# Substitutions in a nanobody directed at GlmU

The nanobody covered a loop-rich surface of GlmU, the bifunctional UDP-N-acetylglucosamine diphosphorylase/glucosamine-1-phosphate N-acetyltransferase from Actinomycetota. This surface presented valines, small polar residues, charged side chains and exposed backbone. All structures and binding outcomes were computed, and none came from measurement.

Target sequence: MNDRWQLALAERELRARINKQWLANGVTMVDPRQTFIDVTVQIGKDVTLLPGTILQGATVIGDNCEIGPNTRLIDTVVGSGSHVESTVARTSTIGKNAHVGPFANLEPRSSVADNAITSSFYDGQQ

Starting binder sequence: EVQLVESGGGLVQAGGSLRLFCAASGFKVKFYTIAWLRQAPGKRREWVADIANVASIQYADSVKDRFTISRDNAKNTVSLQMNSLKPEDTAIYFCARLKLGNGKPDPRLDEFYDYWGQGTQVTVSS

Computed backbone of the complex, before any changes:
Amino acid sequence: MNDRWQLALAERELRARINKQWLANGVTMVDPRQTFIDVTVQIGKDVTLLPGTILQGATVIGDNCEIGPNTRLIDTVVGSGSHVESTVARTSTIGKNAHVGPFANLEPRSSVADNAITSSFYDGQQ
Amino acid sequence: EVQLVESGGGLVQAGGSLRLFCAASGFKVKFYTIAWLRQAPGKRREWVADIANVASIQYADSVKDRFTISRDNAKNTVSLQMNSLKPEDTAIYFCARLKLGNGKPDPRLDEFYDYWGQGTQVTVSS
């Protein structure tokens, strides 16, 4: 029995079903095959997901956000109208109309203010 | 206009229970960290608990295992269930919204909150 191979095939099928539903609900994906969304994630209206976007856990994406490319959000809240590029964030809160990245790494419990524009390599330190 | 309004305070015997409510308007609680803080007579205000999302709840050591913070996104409220109350829990209880600044806010410090309720009195008699 090839358990790891069979699991990978099942995950691929699940991803396709999840992504198809989000596409039908008004989320734009540049490449659905490179878009990974846990079943627990909530996504607002008119969101664009760029390739290499991974949304995990209790992540909540507000309306009108652009997420990606190459961005991983774990248990992270993103306020409406924000752009998050090439960023890893864990248990963090990003405000409204924020521009995060590229190459940001938000440590747990860090935040980004409304309307903030982070520098490259921002790490969530004040 | 952002407002936070506390309710549910009162007089209770030691060992009893109370449930406090924080009703929010002008913003959605699911996008912010909401905290409970308290101030006993003659003492500094102290942080009690906070909730950012399902995976991010913290308690002060003095209330751990006796108090439970929860959030109702549909009603836009945060509540604090207080069990096994002690006279030392006597205080004015405030709910407050953690400021979305850049970096890692310290919930124990008043300067990291941008909006406060007016407070509700909890009195625990012997």
């Amino acid at each position: 029995m090839n358990d790891r191979w069979q699991l990978a095939l099942a995950e691929r099928e699940l991803r396709a079903r999840i992504n198809k539903q989000w596409l039908a609900n008004g989320v734009t994906m540049v490449d659905p095959r490179q878009t990974f969304i846990d079943v627990t994630v909530q996504i607002g209206k008119d969101v664009t997901l760029l390739p290499g976007t991974i949304l995990q856990g209790a992540t909540v994406i507000g309306d009108n956000c652009e997420i990606g490319p190459n961005t991983r959000l774990i248990d992270t809240v993103v306020g409406s109208g924000s752009h998050v590029e090439s960023t890893v964030a864990r248990t963090s809160t990003i405000g409204k109309n924020a521009h995060v990245g590229p190459f940001a790494n938000l440590e747990p419990r860090s935040s980004v203010a409304d309307n903030a524009i982070t520098s490259s390599f921002y790490d969530g330190q004040q | 206009e952002v407002q936070l309004v506390e309710s549910g305070g009162g007089l209770v015997q030691a060992g009893g229970s109370l449930r406090l409510f924080c009703a929010a308007s002008g913003f959605k609680v699911k996008f912010y960290t909401i905290a409970w803080l308290r101030q006993a007579p003659g003492k500094r205000r102290e942080w009690v608990a906070d909730i950012a999302n399902v995976a991010s709840i913290q308690y002060a050591d003095s209330v751990k295992d006796r108090f439970t913070i929860s959030r109702d996104n549909a009603k836009n409220t945060v509540s604090l269930q207080m069990n096994s109350l002690k006279p030392e829990d006597t205080a004015i209880y405030f709910c407050a919204r953690l400021k979305l600044g850049n970096g890692k806010p310290d919930p124990r410090l008043d300067e990291f909150y941008d909006y406060w309720g007016q407070g509700t009195q909890v009195t625990v008699s012997s």

Residues were numbered sequentially along each chain. Initially, CDR1 lay against target V60, G62 and V77, CDR2 met D75 and R109, and CDR3 reached T93 and the stretch from R109 to A113.

## F31S+I57W+Q58E

Binder F31 rested on target V60, G62 and V77, while I57 grazed target R109 and Q58 lay against it. Given F31S+I57W+Q58E, the nanobody was predicted to bind worse than the starting design. No reliable pose emerged. Removing the aromatic ring from the valines was a plausible cause, although the substitutions were not separated.

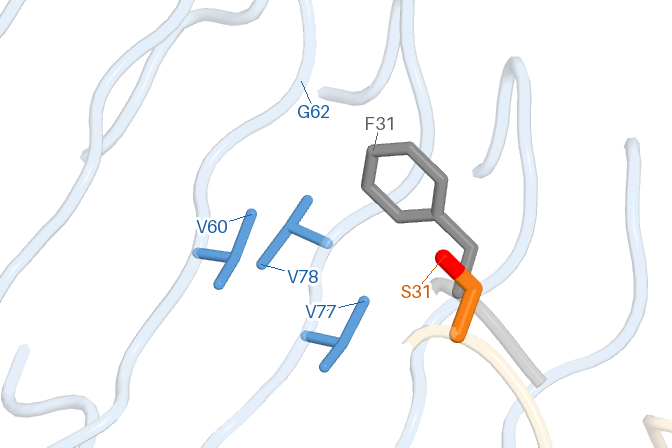
Binder F31S beside target V60, G62, V77 and V78, with the old side chain gray, the new one orange and target residues blue. Throughout, dashed lines are the polar contacts of just the one model drawn; the text goes by what most predictions agree on, which may be fewer bonds.

## L100S

Binder L100, in CDR3, leaned on target T93. With L100S in place, predicted binding was weaker than for the starting design. The binder could not be placed with confidence; serine was probably too small and polar to replace the leucine contact.

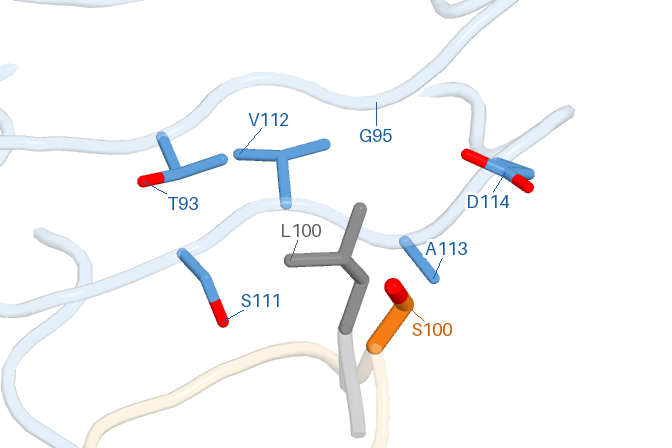
Binder L100S near target T93, G95 and S111 to D114.

## L100M

L100M exchanged the same leucine, against target T93, for another hydrophobic residue. Computed binding went down relative to the start. The pose was again uncertain, suggesting that leucine's branched shape mattered as well as its hydrophobicity.

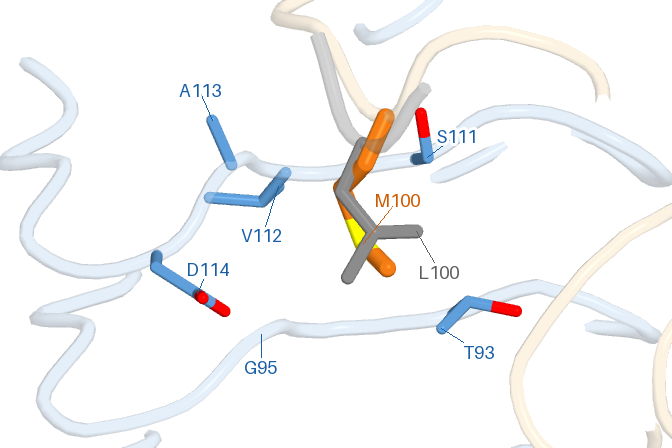
Binder L100M near target T93, G95 and S111 to D114.

## G101V

Binder G101 hydrogen-bonded to target S111 through its backbone. Introduced into the starting design, G101V produced a large gain in predicted binding and was carried forward. The backbone bond persisted, binder K104 moved from target R109 to S110, and binder K30 gained a hydrogen bond to target Q42. Valine permits fewer backbone conformations than glycine and may have held CDR3 in a suitable shape.

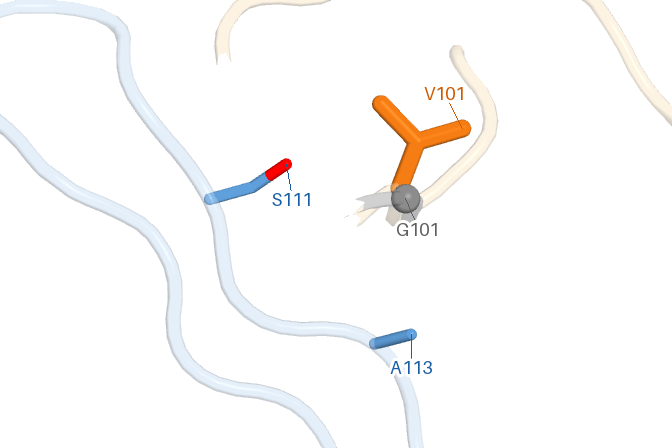
Binder G101V beside target S111 and A113.

## K30I+V54E+Q58Y

Binder K30 hydrogen-bonded to target Q42 and touched V60, V54 brushed target A58, and Q58 lay on target R109. The model suggested that K30I+V54E+Q58Y left affinity higher than before, and all three were retained. I30 kept only the V60 contact, E54 remained peripheral and Y58 lay against R109, while binder S56 lost its hydrogen bonds to that arginine. Isoleucine against valine, or an aromatic ring against arginine, may have outweighed the lost bonds.

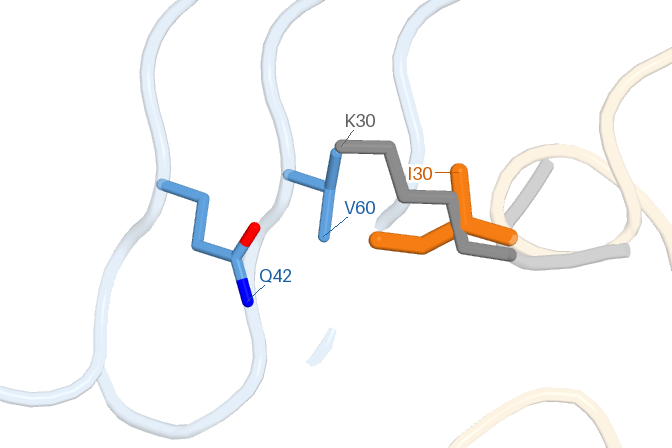
Binder K30I beside target Q42 and V60.

## N53L+S56T+L100Q

Binder N53 touched target A58 and hydrogen-bonded to the D75 backbone, S56 skimmed target T91, and L100 met target T93. Given N53L+S56T+L100Q, the binder was expected to bind far worse than the best design so far. L53 contacted target A58 and D75 to V77 without the hydrogen bond, T56 rested on T91, and Q100 stayed on T93. The missing bond or the polar residue at position 100 could have been responsible.

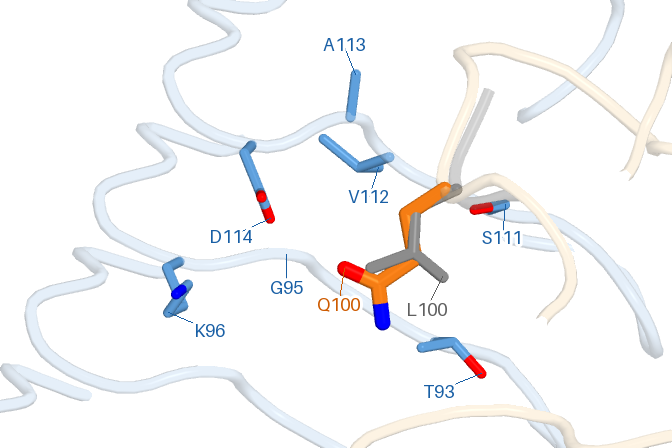
Binder L100Q among target T93, G95, K96 and S111 to D114.

## A52L

Binder A52, in CDR2, had no persistent contact with the target. With A52L in place, modelled binding was stronger, and this variant became the best design so far. L52 reached target V77, and binder S56 settled against target T91. The longer side chain probably covered nonpolar surface that alanine could not reach.

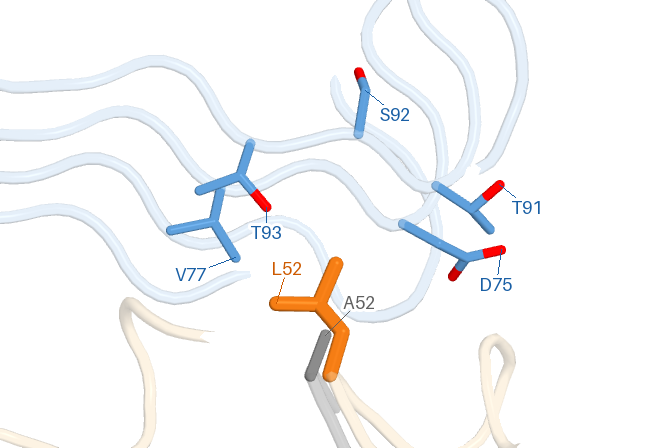
Binder A52L near target D75, V77 and T91 to T93.

## V101T

V101T placed a hydroxyl on the binder residue whose backbone bonded to target S111. Predicted binding was essentially flat, and valine was kept. T101 preserved that bond and added others to S111 and the backbone of target V112 and A113, perhaps offset by the cost of shedding water. Both residues are β-branched, consistent with a role in shaping the loop.

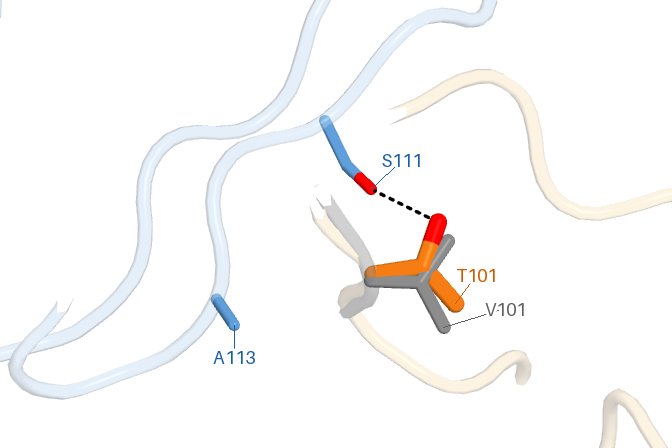
Binder V101T beside target S111 and A113.

## I30V+T33H+L52H

Binder I30 and L52 sat on target V60 and V77, respectively, and T33 grazed target T93. Introduced into the best design so far, I30V+T33H+L52H produced a large loss in computed binding. V30 and H33 made much the same contacts as their predecessors. H52 touched V77 and hydrogen-bonded to T93, while binder S56 left target T91. A polar ring may have suited V77 poorly, but its effect was not isolated.

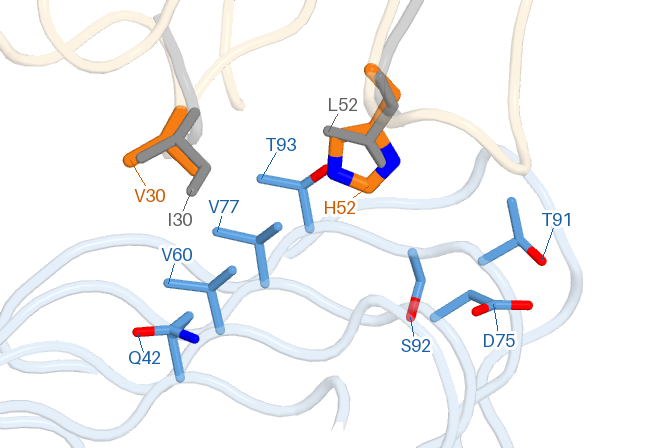
Binder L52H and I30V with target Q42, V60, D75, V77 and T91 to T93.

## D50Q+L100I+N102W

Binder D50 formed a salt bridge with target R109, L100 touched target T93, and N102 hydrogen-bonded to the backbone of target A113. The model suggested that D50Q+L100I+N102W left affinity far lower than before. Q50 made no lasting contact, I100 remained on T93, and W102 spread over target V112, A116, T118 and Y122. The added packing apparently could not compensate for the two lost polar interactions, though the altered branching at position 100 may also have contributed.

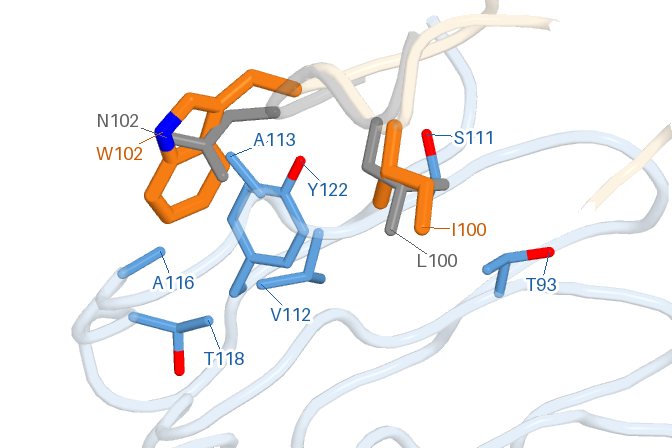
Binder N102W and L100I with target T93, S111 to A113, A116, T118 and Y122.

## N53P

Binder N53 lay against target A58 and bonded to the D75 backbone. Given N53P alone, the nanobody was predicted to bind far worse. In the shifted pose, P53 met target V77 and T93, and binder L52, A55 and S56 lost their packing. Proline cannot donate a hydrogen bond and restricts the backbone, so it probably both released and distorted CDR2.

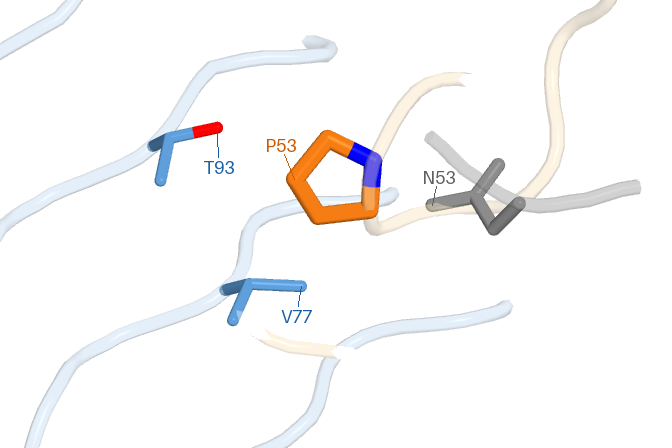
Binder N53P near target V77 and T93, with the old binder laid onto the new pose.

## K99Q

Binder K99 made only marginal contact with target S111. With K99Q in place, predicted binding was about the same as for the best design so far, which kept its lysine. Q99 was equally peripheral, suggesting that this charge contributed little.

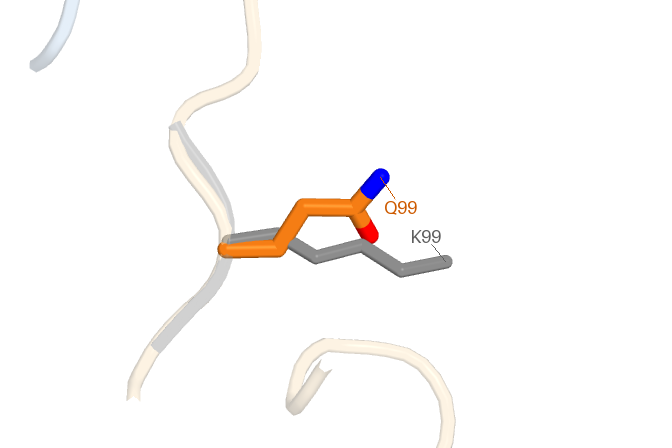
Binder K99Q, with no target residue close enough to be drawn.

## Y58H

Y58H put a smaller ring where the binder's tyrosine lay against target R109. Computed binding stayed roughly level, and tyrosine was retained. H58 kept the packing and added a hydrogen bond to R109, so either ring appeared to be an adequate partner for the arginine.

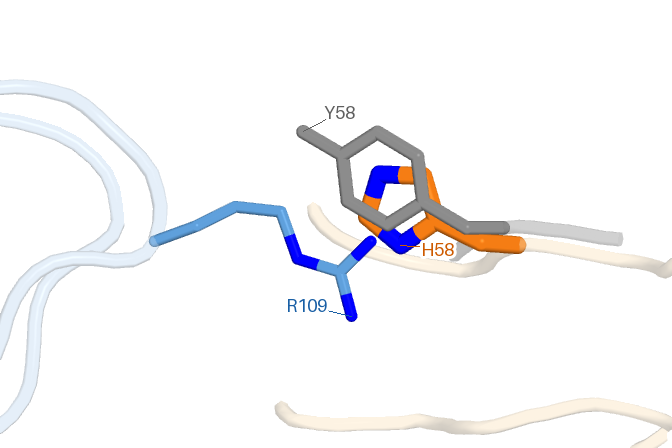
Binder Y58H beside target R109.

## K28E+E54D+D110E

Binder K28 and D110 had no stable target contacts, and E54 only brushed target A58. Introduced together, K28E+E54D+D110E produced a large loss in predicted binding. D54 lay against the like-charged target D75, binder N53 traded its bond to the D75 backbone for one to target T93, and binder L52 left target V77. Repulsion between the carboxylates may have displaced CDR2, although the other substitutions could not be excluded.

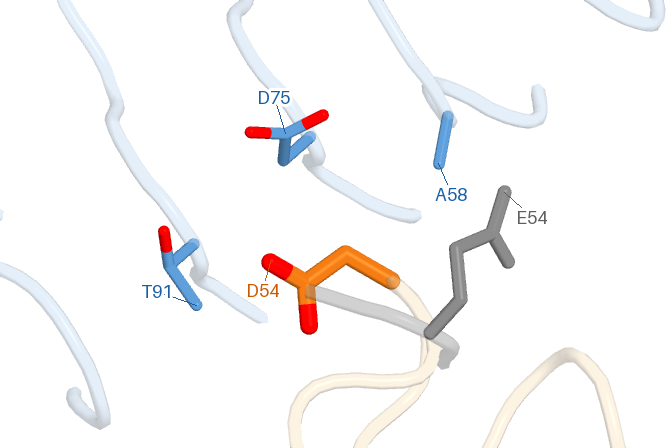
Binder E54D near target A58, D75 and T91, with the old binder laid onto the new pose.

## P107V

Binder P107 lay just within reach of target R109. The model suggested that P107V left affinity about where it was, and it was not adopted. V107 likewise only grazed R109, and binder G103 gained a backbone hydrogen bond to target S111. The proline ring therefore seemed dispensable here.

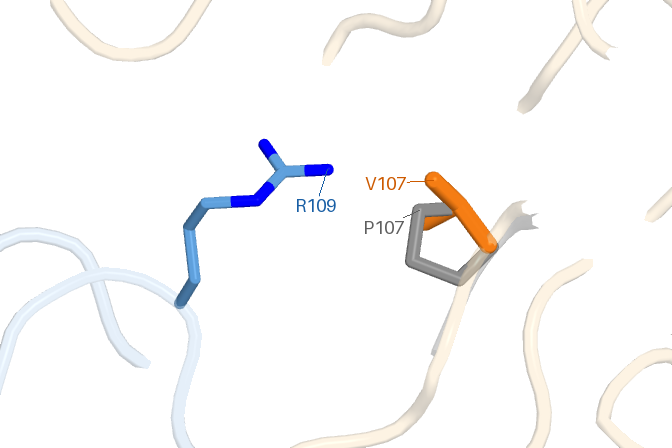
Binder P107V near target R109.

## D50P

Binder D50 paired its negative charge with target R109. Given D50P, the nanobody was expected to bind far worse than the best design so far. P50 had no persistent target contact, and binder S56 came away from target T91. As in the variant containing D50Q, the lost salt bridge was a likely cause, and proline may also have disturbed the local backbone.

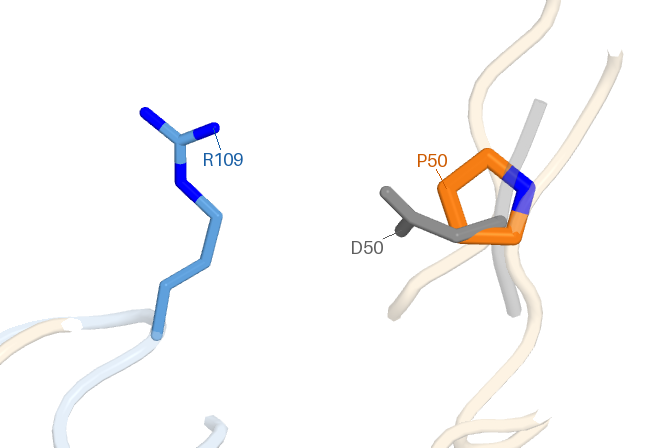
Binder D50P near target R109.

## The resulting design and the target's preferences

The best design overall carried K30I+A52L+V54E+Q58Y+G101V. It had a confidently modelled interface and was predicted to bind far better than the start.

Final binder sequence: EVQLVESGGGLVQAGGSLRLFCAASGFKVIFYTIAWLRQAPGKRREWVADILNEASIYYADSVKDRFTISRDNAKNTVSLQMNSLKPEDTAIYFCARLKLVNGKPDPRLDEFYDYWGQGTQVTVSS

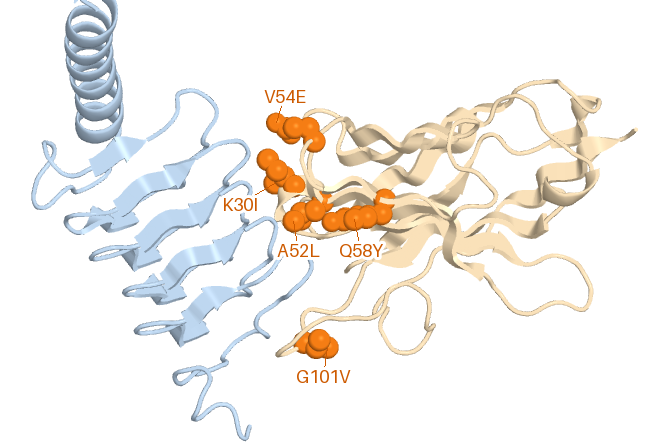
The whole final complex, with the target pale blue, the binder pale orange and side chains that differ from the start as orange spheres.

The predictions favored hydrophobic binder residues over target V60 and V77, supplied by I30, F31 and L52, and leucine at binder position 100 against target T93. At target R109, they favored acidic D50, with either tyrosine or histidine at position 58. Binder N53 and N102 bonded to the target backbone at D75 and A113, G103 paired with the backbone of target S111, and K104 formed a salt bridge with target E107. Position 101 was best served by β-branched valine or threonine, whereas positions 99 and 107 tolerated the changes tried.

The predictions disfavored proline at binder positions 50 and 53, serine or methionine at 100, and glycine at 101. Combined substitutions argued, less directly, against serine at 31, histidine at 52, a carboxylate pressed against target D75, and trading the backbone-binding asparagines for hydrophobic bulk.